Engineer: The target is ferrous iron transport protein A from Bacillota: MPLPIAPAGEELTVKKVLLDDKNKRHFENLGITIGSKITVVSQVGGNVILKVREGRLALDRTQAMKILV

The starting antibody Fv, numbered sequentially along each chain, is: VH: QVQLQQSGPRLVRPSQTLSLTCAISGDSLSSSAIIWNWIRQSPSRGLEWLGYTYLRRIWINDYAVSVKSRITVNPDTSRNQFTLQLNSVTPEDTALYYCARNNDDFVLAYWGQGTLVTVSS VL: QSALTQPASVSGSPGQSITISCTGTSSDVDDMEFASWYQQHPDKAPKVLLYYVDERASGVSSRFSGSKSGNTASLTISGLQAEDQADYHCSSLDTDPRWVFGGGTKLTVL

The predicted pose of the binder on its target:
């Protein structure tokens, strides 16, 4: 399921990343790859706030839609 | 072996409410990551997504803008089915109605058999 | 109007290749990364052929292939056969997300 409709506050496992190679590599460097554990912290104004390991990352809704969990 | 079996009336008068049911076998309505959809098809508009329901701690609904003021999709976990209600129908609501659900890749891989609903006097 | 634009009809002869285009017409469409294609024969429900632009569903012939460029996804059918005569629907997701469909393309095999 696309990340924006996944349950908030639950640990999720990344299943696919449907981005071009440049953006996919960028997210991999931030800790978002297939098998990664992520948690949706909140959604504010179309942006999704994630917890990834010990850090937080903001994605716009278009980017978040391309992360499948 | 997931199957979606549709039922409901085939003729509805203008201004009345259209009601259809989709019964699920081989799966649970409460399955995680599964979204339960209504879609209709007409010669003038092709396939048109109408709305869905799914369980995320509570039941979440979303609806197409074109019908949002008139539509309700209701889950019924006790009967393992979900319903479409479309209020205040006009002849433009005449269509072949489908229920559908996604697979693991988030594509609509499972469809009901379709119910042709005619709205006329 | 449909958020996705397809030609109303296309035709080809047995053995030829044809291509059906699908162009996003709204900024809410996801650059077509969720482009999917459904085949529909008369009196049957749609059947998924392709998803994520170019991934074939299980049991779908390699004669069906997909691509995209910008906001346009394309379905190509090679080695056209009589049973390929059907309606073809493209689909994608907007950012809500919601499913969106094109108007459909009737393929005639002559």
């Amino acid at each position: 399921m696309p990340l924006p409709i996944a349950p908030a506050g639950e640990e999720l496992t990344v299943k696919k990343v449907l981005l071009d190679d440049k953006n996919k590599r960028h997210f991999e460097n931030l800790g978002i790859t297939i098998g990664s554990k992520i948690t949706v912290v909140s959604q504010v104004g179309g942006n999704v706030i994630l917890k990834v390991r010990e850090g937080r990352l903001a994605l716009d809704r278009t980017q978040a839609m391309k992360i499948l969990v | 072996q997931v199957q979606l079996q549709q039922s409901g009336p085939r003729l509805v008068r203008p201004s009345q409410t259209l009601s259809l049911t989709c019964a699920i076998s081989g799966d649970s309505l409460s399955s995680s990551a599964i979204i339960w959809n209504w879609i209709r098809q007409s010669p003038s508009r092709g396939l048109e997504w109408l709305g869905y329901t799914y369980l995320r701690r509570i039941w979440i609904n979303d609806y197409a803008v074109s019908v949002k003021s008139r539509i309700t999709v209701n889950p019924d976990t006790s009967r393992n089915q979900f319903t479409l209600q479309l209020n205040s129908v006009t002849p433009e609501d005449t269509a072949l109605y489908y229920c559908a659900r996604n697979n693991d890749d988030f594509v609509l891989a499972y469809w009901g058999q379709g119910t042709l609903v005619t709205v006329s006097s | 109007q449909s958020a996705l634009t397809q030609p109303a009809s296309v035709s080809g002869s047995p053995g030829q290749s044809i291509t059906i285009s699908c162009t996003g017409t709204s900024s809410d469409v996801d650059d077509m990364e969720f482009a999917s294609w459904y085949q529909q024969h008369p009196d049957k429900a749609p059947k998924v052929l392709l998803y994520y632009v170019d991934e074939r569903a299980s049991g779908v012939s390699s004669r069906f292939s997909g691509s995209k460029s910008g906001n346009t996804a394309s379905l190509t059918i090679s080695g056209l056969q009589a049973e390929d005569q059907a309606d073809y629907h493209c689909s994608s997701l907007d950012t809500d997300p919601r499913w969106v469909f094109g108007g459909g393309t009737k393929l005639t095999v002559l």

Analyst: All structures and binding outcomes here are computational predictions, not assay results.

Engineer: The first round makes heavy F106→I and light D31→T. What is the predicted effect on binding?

Analyst: None. In CDR-H3, phenylalanine rests against target M1, P2 and I5, while isoleucine keeps only P2. In CDR-L1, threonine gives up the salt bridge to target K66. The pose shifts, and new contacts with target M1, P2 and P7 may compensate. Neither change is kept.

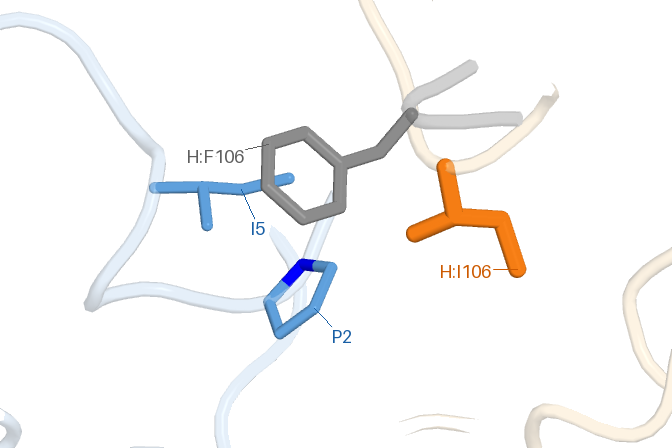
Heavy F106→I near target P2 and I5, with the old binder overlaid on the new pose, the old side chain gray, the new one orange and target residues blue. Dashes in these pictures mark polar contacts in a single prediction; the text follows the consensus of the predictions, so the two can differ.

Engineer: If the binder carries light L93→D, does predicted binding get stronger?

Analyst: No, it weakens sharply. This CDR-L3 leucine lies against target M65, which aspartate hardly reaches, and other light-chain contacts with target R61, K66 and L68 go too. A charged group probably suits the nonpolar methionine poorly. Leucine stays.

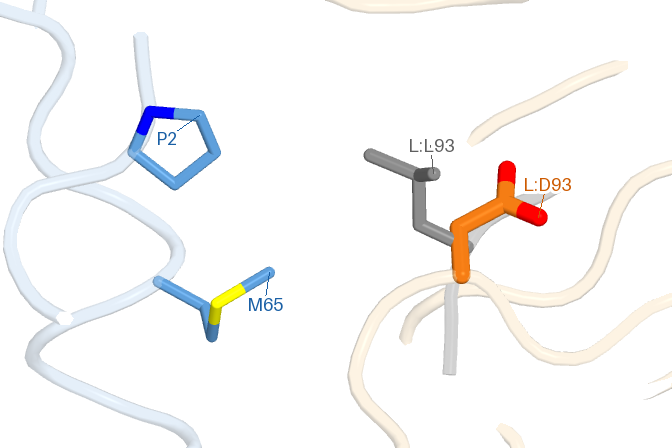
Light L93→D beside target P2 and M65.

Engineer: Is heavy F106→G predicted to bind more strongly or more weakly than the parent sequence?

Analyst: Far more weakly, so it is dropped. The ring's packing against target M1, P2 and I5 dwindles to a graze of M1. Since isoleucine is tolerated in the first round's pair, the position seems to need hydrophobic bulk, though not necessarily a ring.

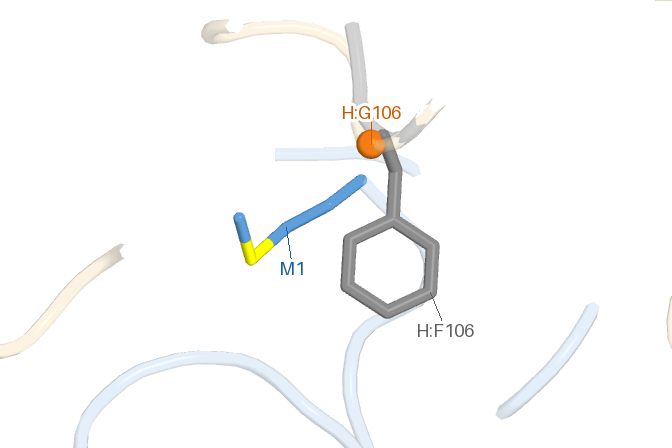
Heavy F106→G near target M1, with the old binder overlaid on the new pose.

Engineer: After heavy R56→Q, is the binder expected to attach better?

Analyst: Yes, it is. In CDR-H2, arginine leans on target I5 and P7. Glutamine keeps the P7 contact and hydrogen-bonds to the I5 backbone. A neutral amide plausibly suits exposed backbone among nonpolar side chains. Although heavy D104 loses its backbone hydrogen bond to target K15, this becomes the parent sequence.

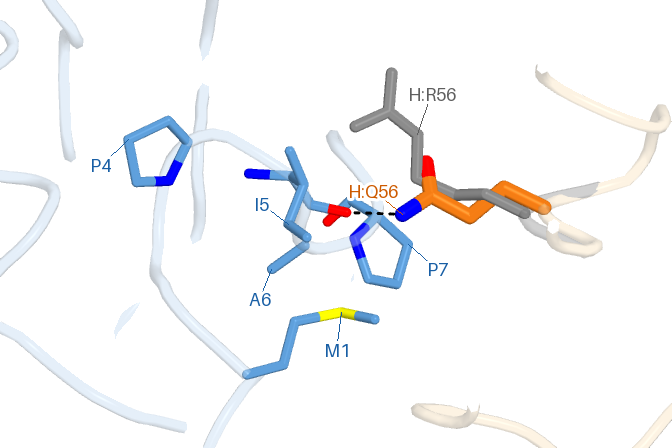
Heavy R56→Q with target M1, P4, I5, A6 and P7.

Engineer: How does light D94→Y change predicted affinity?

Analyst: It lowers it. The CDR-L3 aspartate only brushes target M65, and tyrosine finds no lasting contact. Neighbouring light T95 and D96 both lose their backbone hydrogen bonds to target R61, which suggests the change disturbs the loop's shape. Aspartate stays.

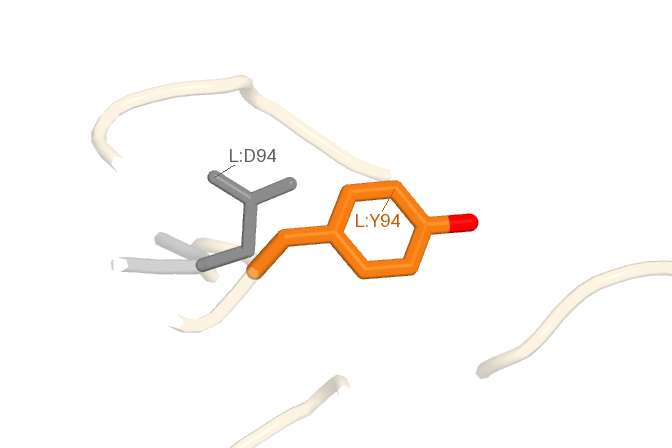
Light D94→Y, with the old binder overlaid on the new pose.

Engineer: What is the predicted consequence of heavy A33→F with light E33→D?

Analyst: Improvement. In CDR-H1, alanine meets only target M1, whereas phenylalanine spans the nonpolar M1, P7 and L12. In CDR-L1, the shorter aspartate keeps glutamate's contact with target K66 and adds a salt bridge. Heavy D104 also regains its bond to target K15. Either change could be responsible, and both enter the parent sequence.

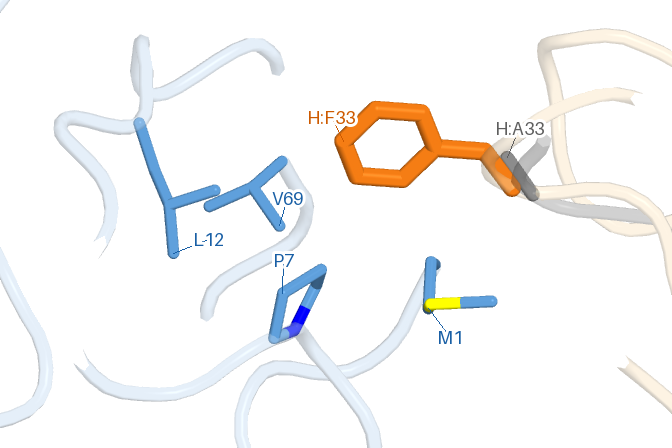
Heavy A33→F among target M1, P7, L12 and V69.

Engineer: With light P97→V, does modelled binding get stronger?

Analyst: No, it stays about the same. The CDR-L3 proline touches target I5 and M65, while valine touches P2 and I5, apparently an even hydrophobic trade. Light D96 loses its backbone bond to target R61 at no evident cost. Proline stays.

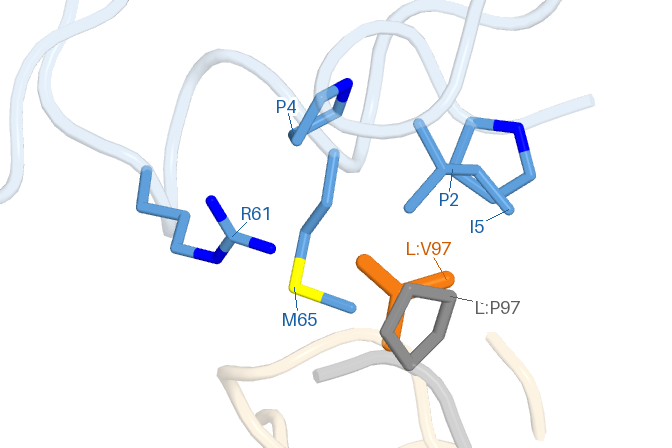
Light P97→V with target P2, P4, I5, R61 and M65.

Engineer: Does heavy D104→E make a stronger or a weaker binder?

Analyst: Neither; it is predicted to bind equivalently. Both CDR-H3 residues make a backbone hydrogen bond with target K15, so the extra side-chain length probably matters little. The change is not kept.

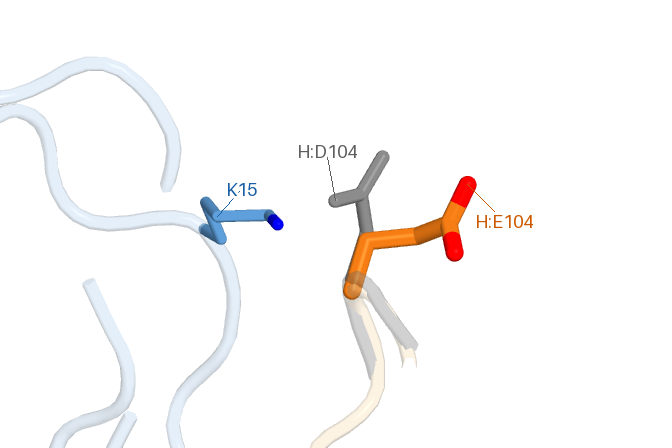
Heavy D104→E beside target K15.

Engineer: After light D30→K and light P97→V, does the binder attach better?

Analyst: No, it is expected to attach about as before. Position 30 in CDR-L1 has no stable hold on the target with either charge. Valine adds target P2 to proline's I5 and M65, but other light-chain contacts with target R61, M65 and K66 slip away. Neither change is kept.

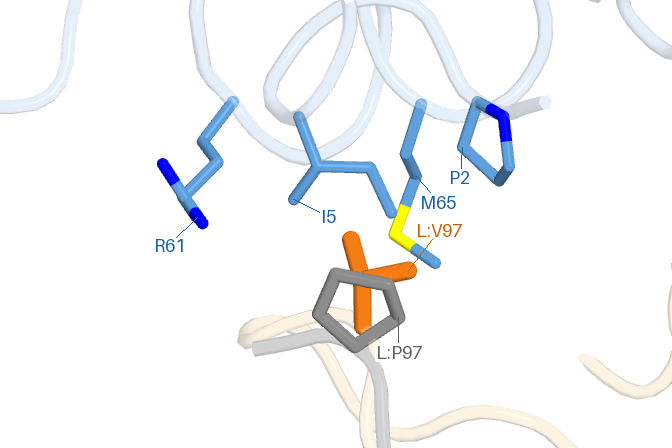
Light P97→V with target P2, I5, R61 and M65.

Engineer: What does heavy I35→F do to affinity?

Analyst: It is predicted to lower it. This CDR-H1 position switches from target M1 to I5. Meanwhile heavy F33 loses target L12, heavy Q56 loses target P7, and light P97 loses target M65, though light T95 gains it. The larger ring may crowd its neighbours out of place. Isoleucine stays.

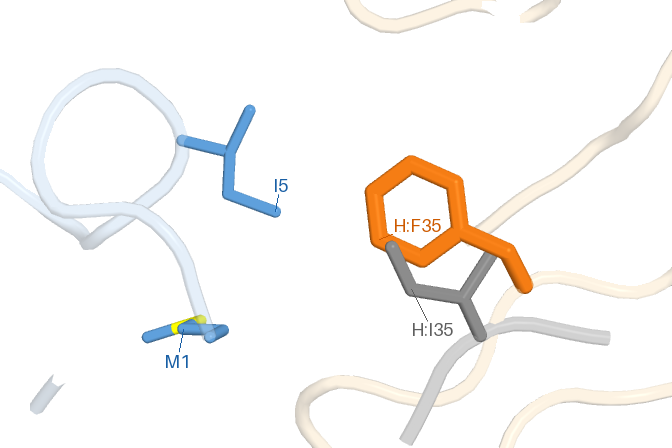
Heavy I35→F near target M1 and I5.

Engineer: What is the computed effect on binding of heavy I60→L with light P97→V?

Analyst: None. Neither isoleucine nor leucine at this CDR-H2 position engages the target steadily. Valine again adds target P2, while light D96 again loses its bond to target R61. The parent sequence stands.

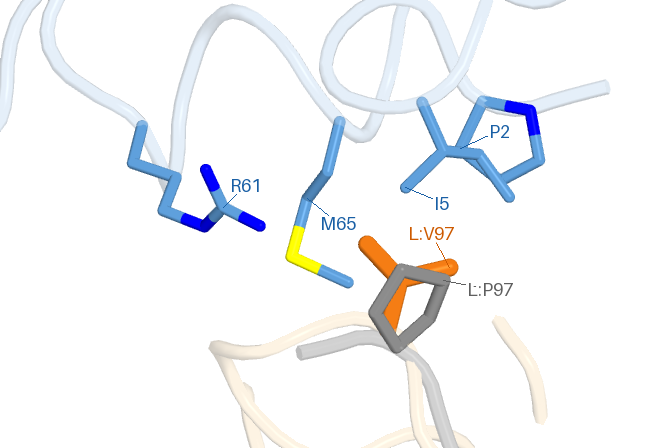
Light P97→V beside target P2, I5, R61 and M65.

Engineer: If the binder carries light D33→I and light D96→G, does binding strengthen?

Analyst: No, predicted binding stays about level. Isoleucine gives up the salt bridge but lies against target K66 and now L18, so nonpolar contact may replace the charge pairing. Glycine preserves the backbone bond to target R61, which needs no side chain here. Neither change is kept.

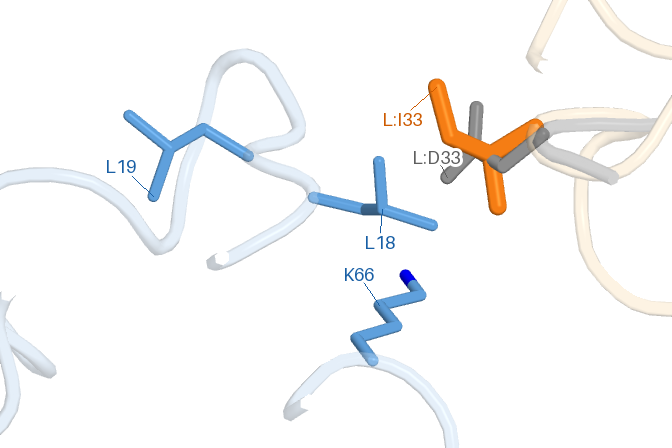
Light D33→I with target L18, L19 and K66.

Engineer: Is heavy I35→V with light T95→S stronger or weaker than the parent sequence?

Analyst: Neither; computed binding is equivalent. Isoleucine's packing against target M1 fades to faint contact with M1 and I5, while serine keeps threonine's backbone bond to target R61. Heavy Y54 gains packing against target I5, and heavy Q56 bonds to the target A6 backbone, perhaps compensating. Both changes are dropped.

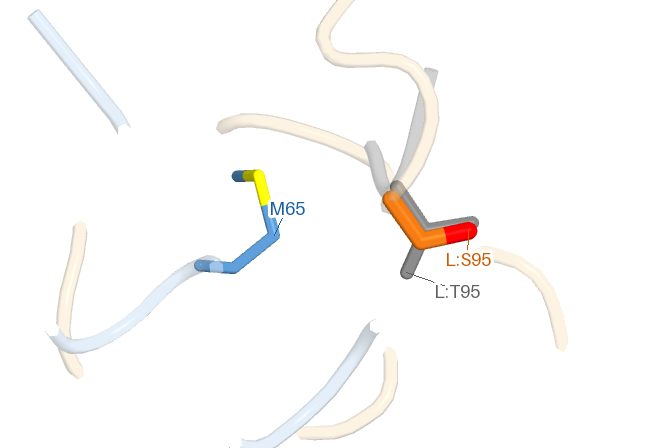
Light T95→S near target M65.

Engineer: Is the binder expected to attach better after heavy F33→Y?

Analyst: No, about as before. Tyrosine holds target M1 and P7 but loses L12. Either aromatic ring seems adequate for this patch, and phenylalanine stays.

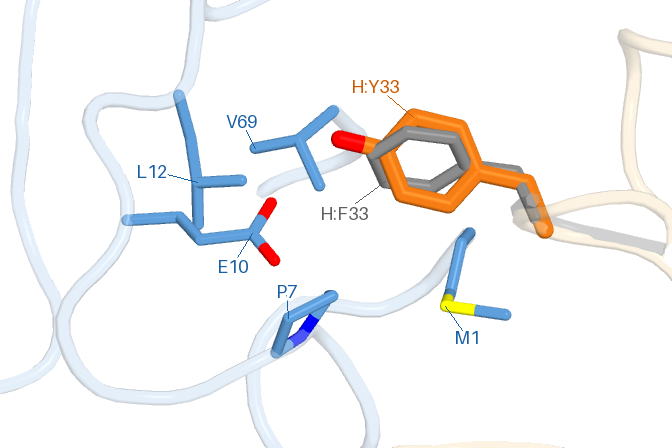
Heavy F33→Y among target M1, P7, E10, L12 and V69.

Engineer: How does heavy I34→V affect affinity?

Analyst: The prediction leaves it about unchanged. Both CDR-H1 residues merely skim target M1, so there is probably little to lose by trimming a carbon. The parent sequence stands.

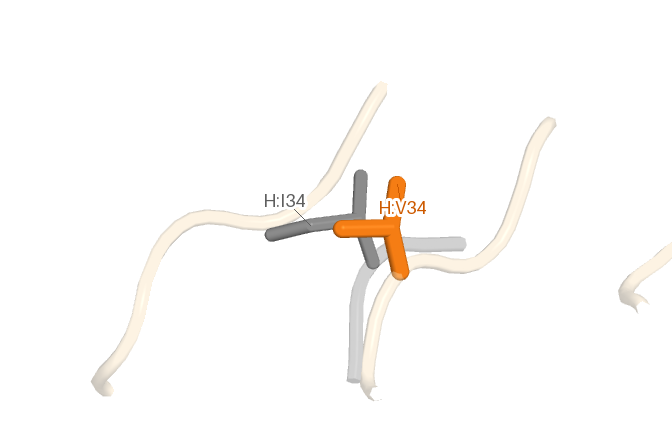
Heavy I34→V in close-up.

Engineer: What is the predicted consequence of light D31→T with light Y52→M?

Analyst: Decline. Threonine loses the salt bridge to target K66. In CDR-L2, tyrosine covers target K16, L18 and L68, while methionine misses K16. Heavy Q56 moves its bond from target I5 to P4, and heavy D104 loses target K15. Light D31→T is tolerated in the first round, which casts suspicion on methionine, but the background differs and neither change appears alone. Both are dropped.

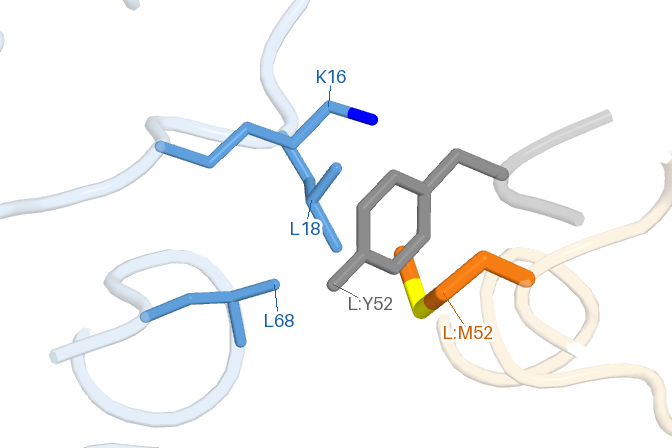
Light Y52→M beside target K16, L18 and L68.

Engineer: With light D96→N and light P97→V, does binding get stronger?

Analyst: No, it is modelled as about the same. Asparagine only grazes target R61, losing the backbone bond, while valine adds target P2 to I5 and M65. This resembles the other rounds with light V97, and neither change is kept.

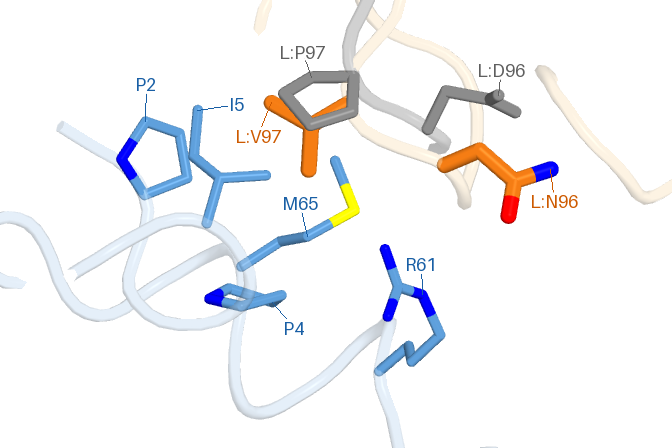
Light P97→V and D96→N with target P2, P4, I5, R61 and M65.

Engineer: Which design comes out best overall?

Analyst: The one carrying heavy R56→Q, heavy A33→F and light E33→D. It is predicted to bind better than the start, with moderate confidence in the interface. Its sequence is: VH: QVQLQQSGPRLVRPSQTLSLTCAISGDSLSSSFIIWNWIRQSPSRGLEWLGYTYLQRIWINDYAVSVKSRITVNPDTSRNQFTLQLNSVTPEDTALYYCARNNDDFVLAYWGQGTLVTVSS VL: QSALTQPASVSGSPGQSITISCTGTSSDVDDMDFASWYQQHPDKAPKVLLYYVDERASGVSSRFSGSKSGNTASLTISGLQAEDQADYHCSSLDTDPRWVFGGGTKLTVL

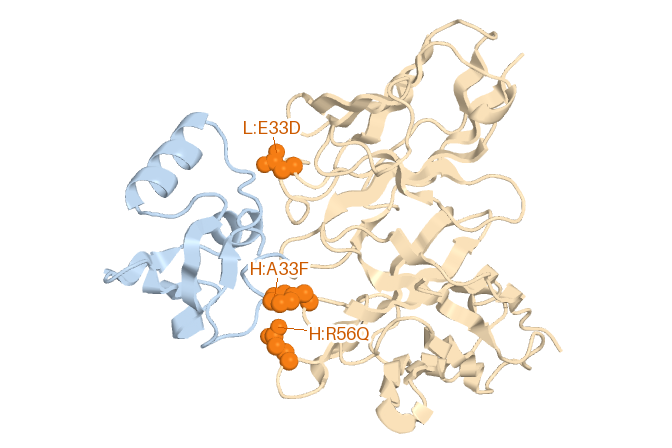
The final complex, with the target pale blue, the binder pale orange and side chains that differ from the start as orange spheres.

Engineer: What does this target want from a binder?

Analyst: The predictions favor hydrophobic cover over target M1, P2, I5 and P7. That means bulk at heavy 106 and probably an aromatic ring at heavy 33, alongside glutamine at heavy 56 to bond with the target backbone.

On the light chain, they favor nonpolar L93 against target M65, and aromatic F34 and Y52 over target L18 and L68, though F34 is never varied. Acidic light D31 and D33 pair with target K66, and light E55 with target K16, but either K66 bridge can go in some combinations. CDR-L3 seems to need at least one backbone bond to target R61, and light 97 accepts proline or valine.

The predictions disfavor glycine at heavy 106 and aspartate at light 93 most strongly, followed by tyrosine at light 94, phenylalanine at heavy 35, and light T31 combined with light M52.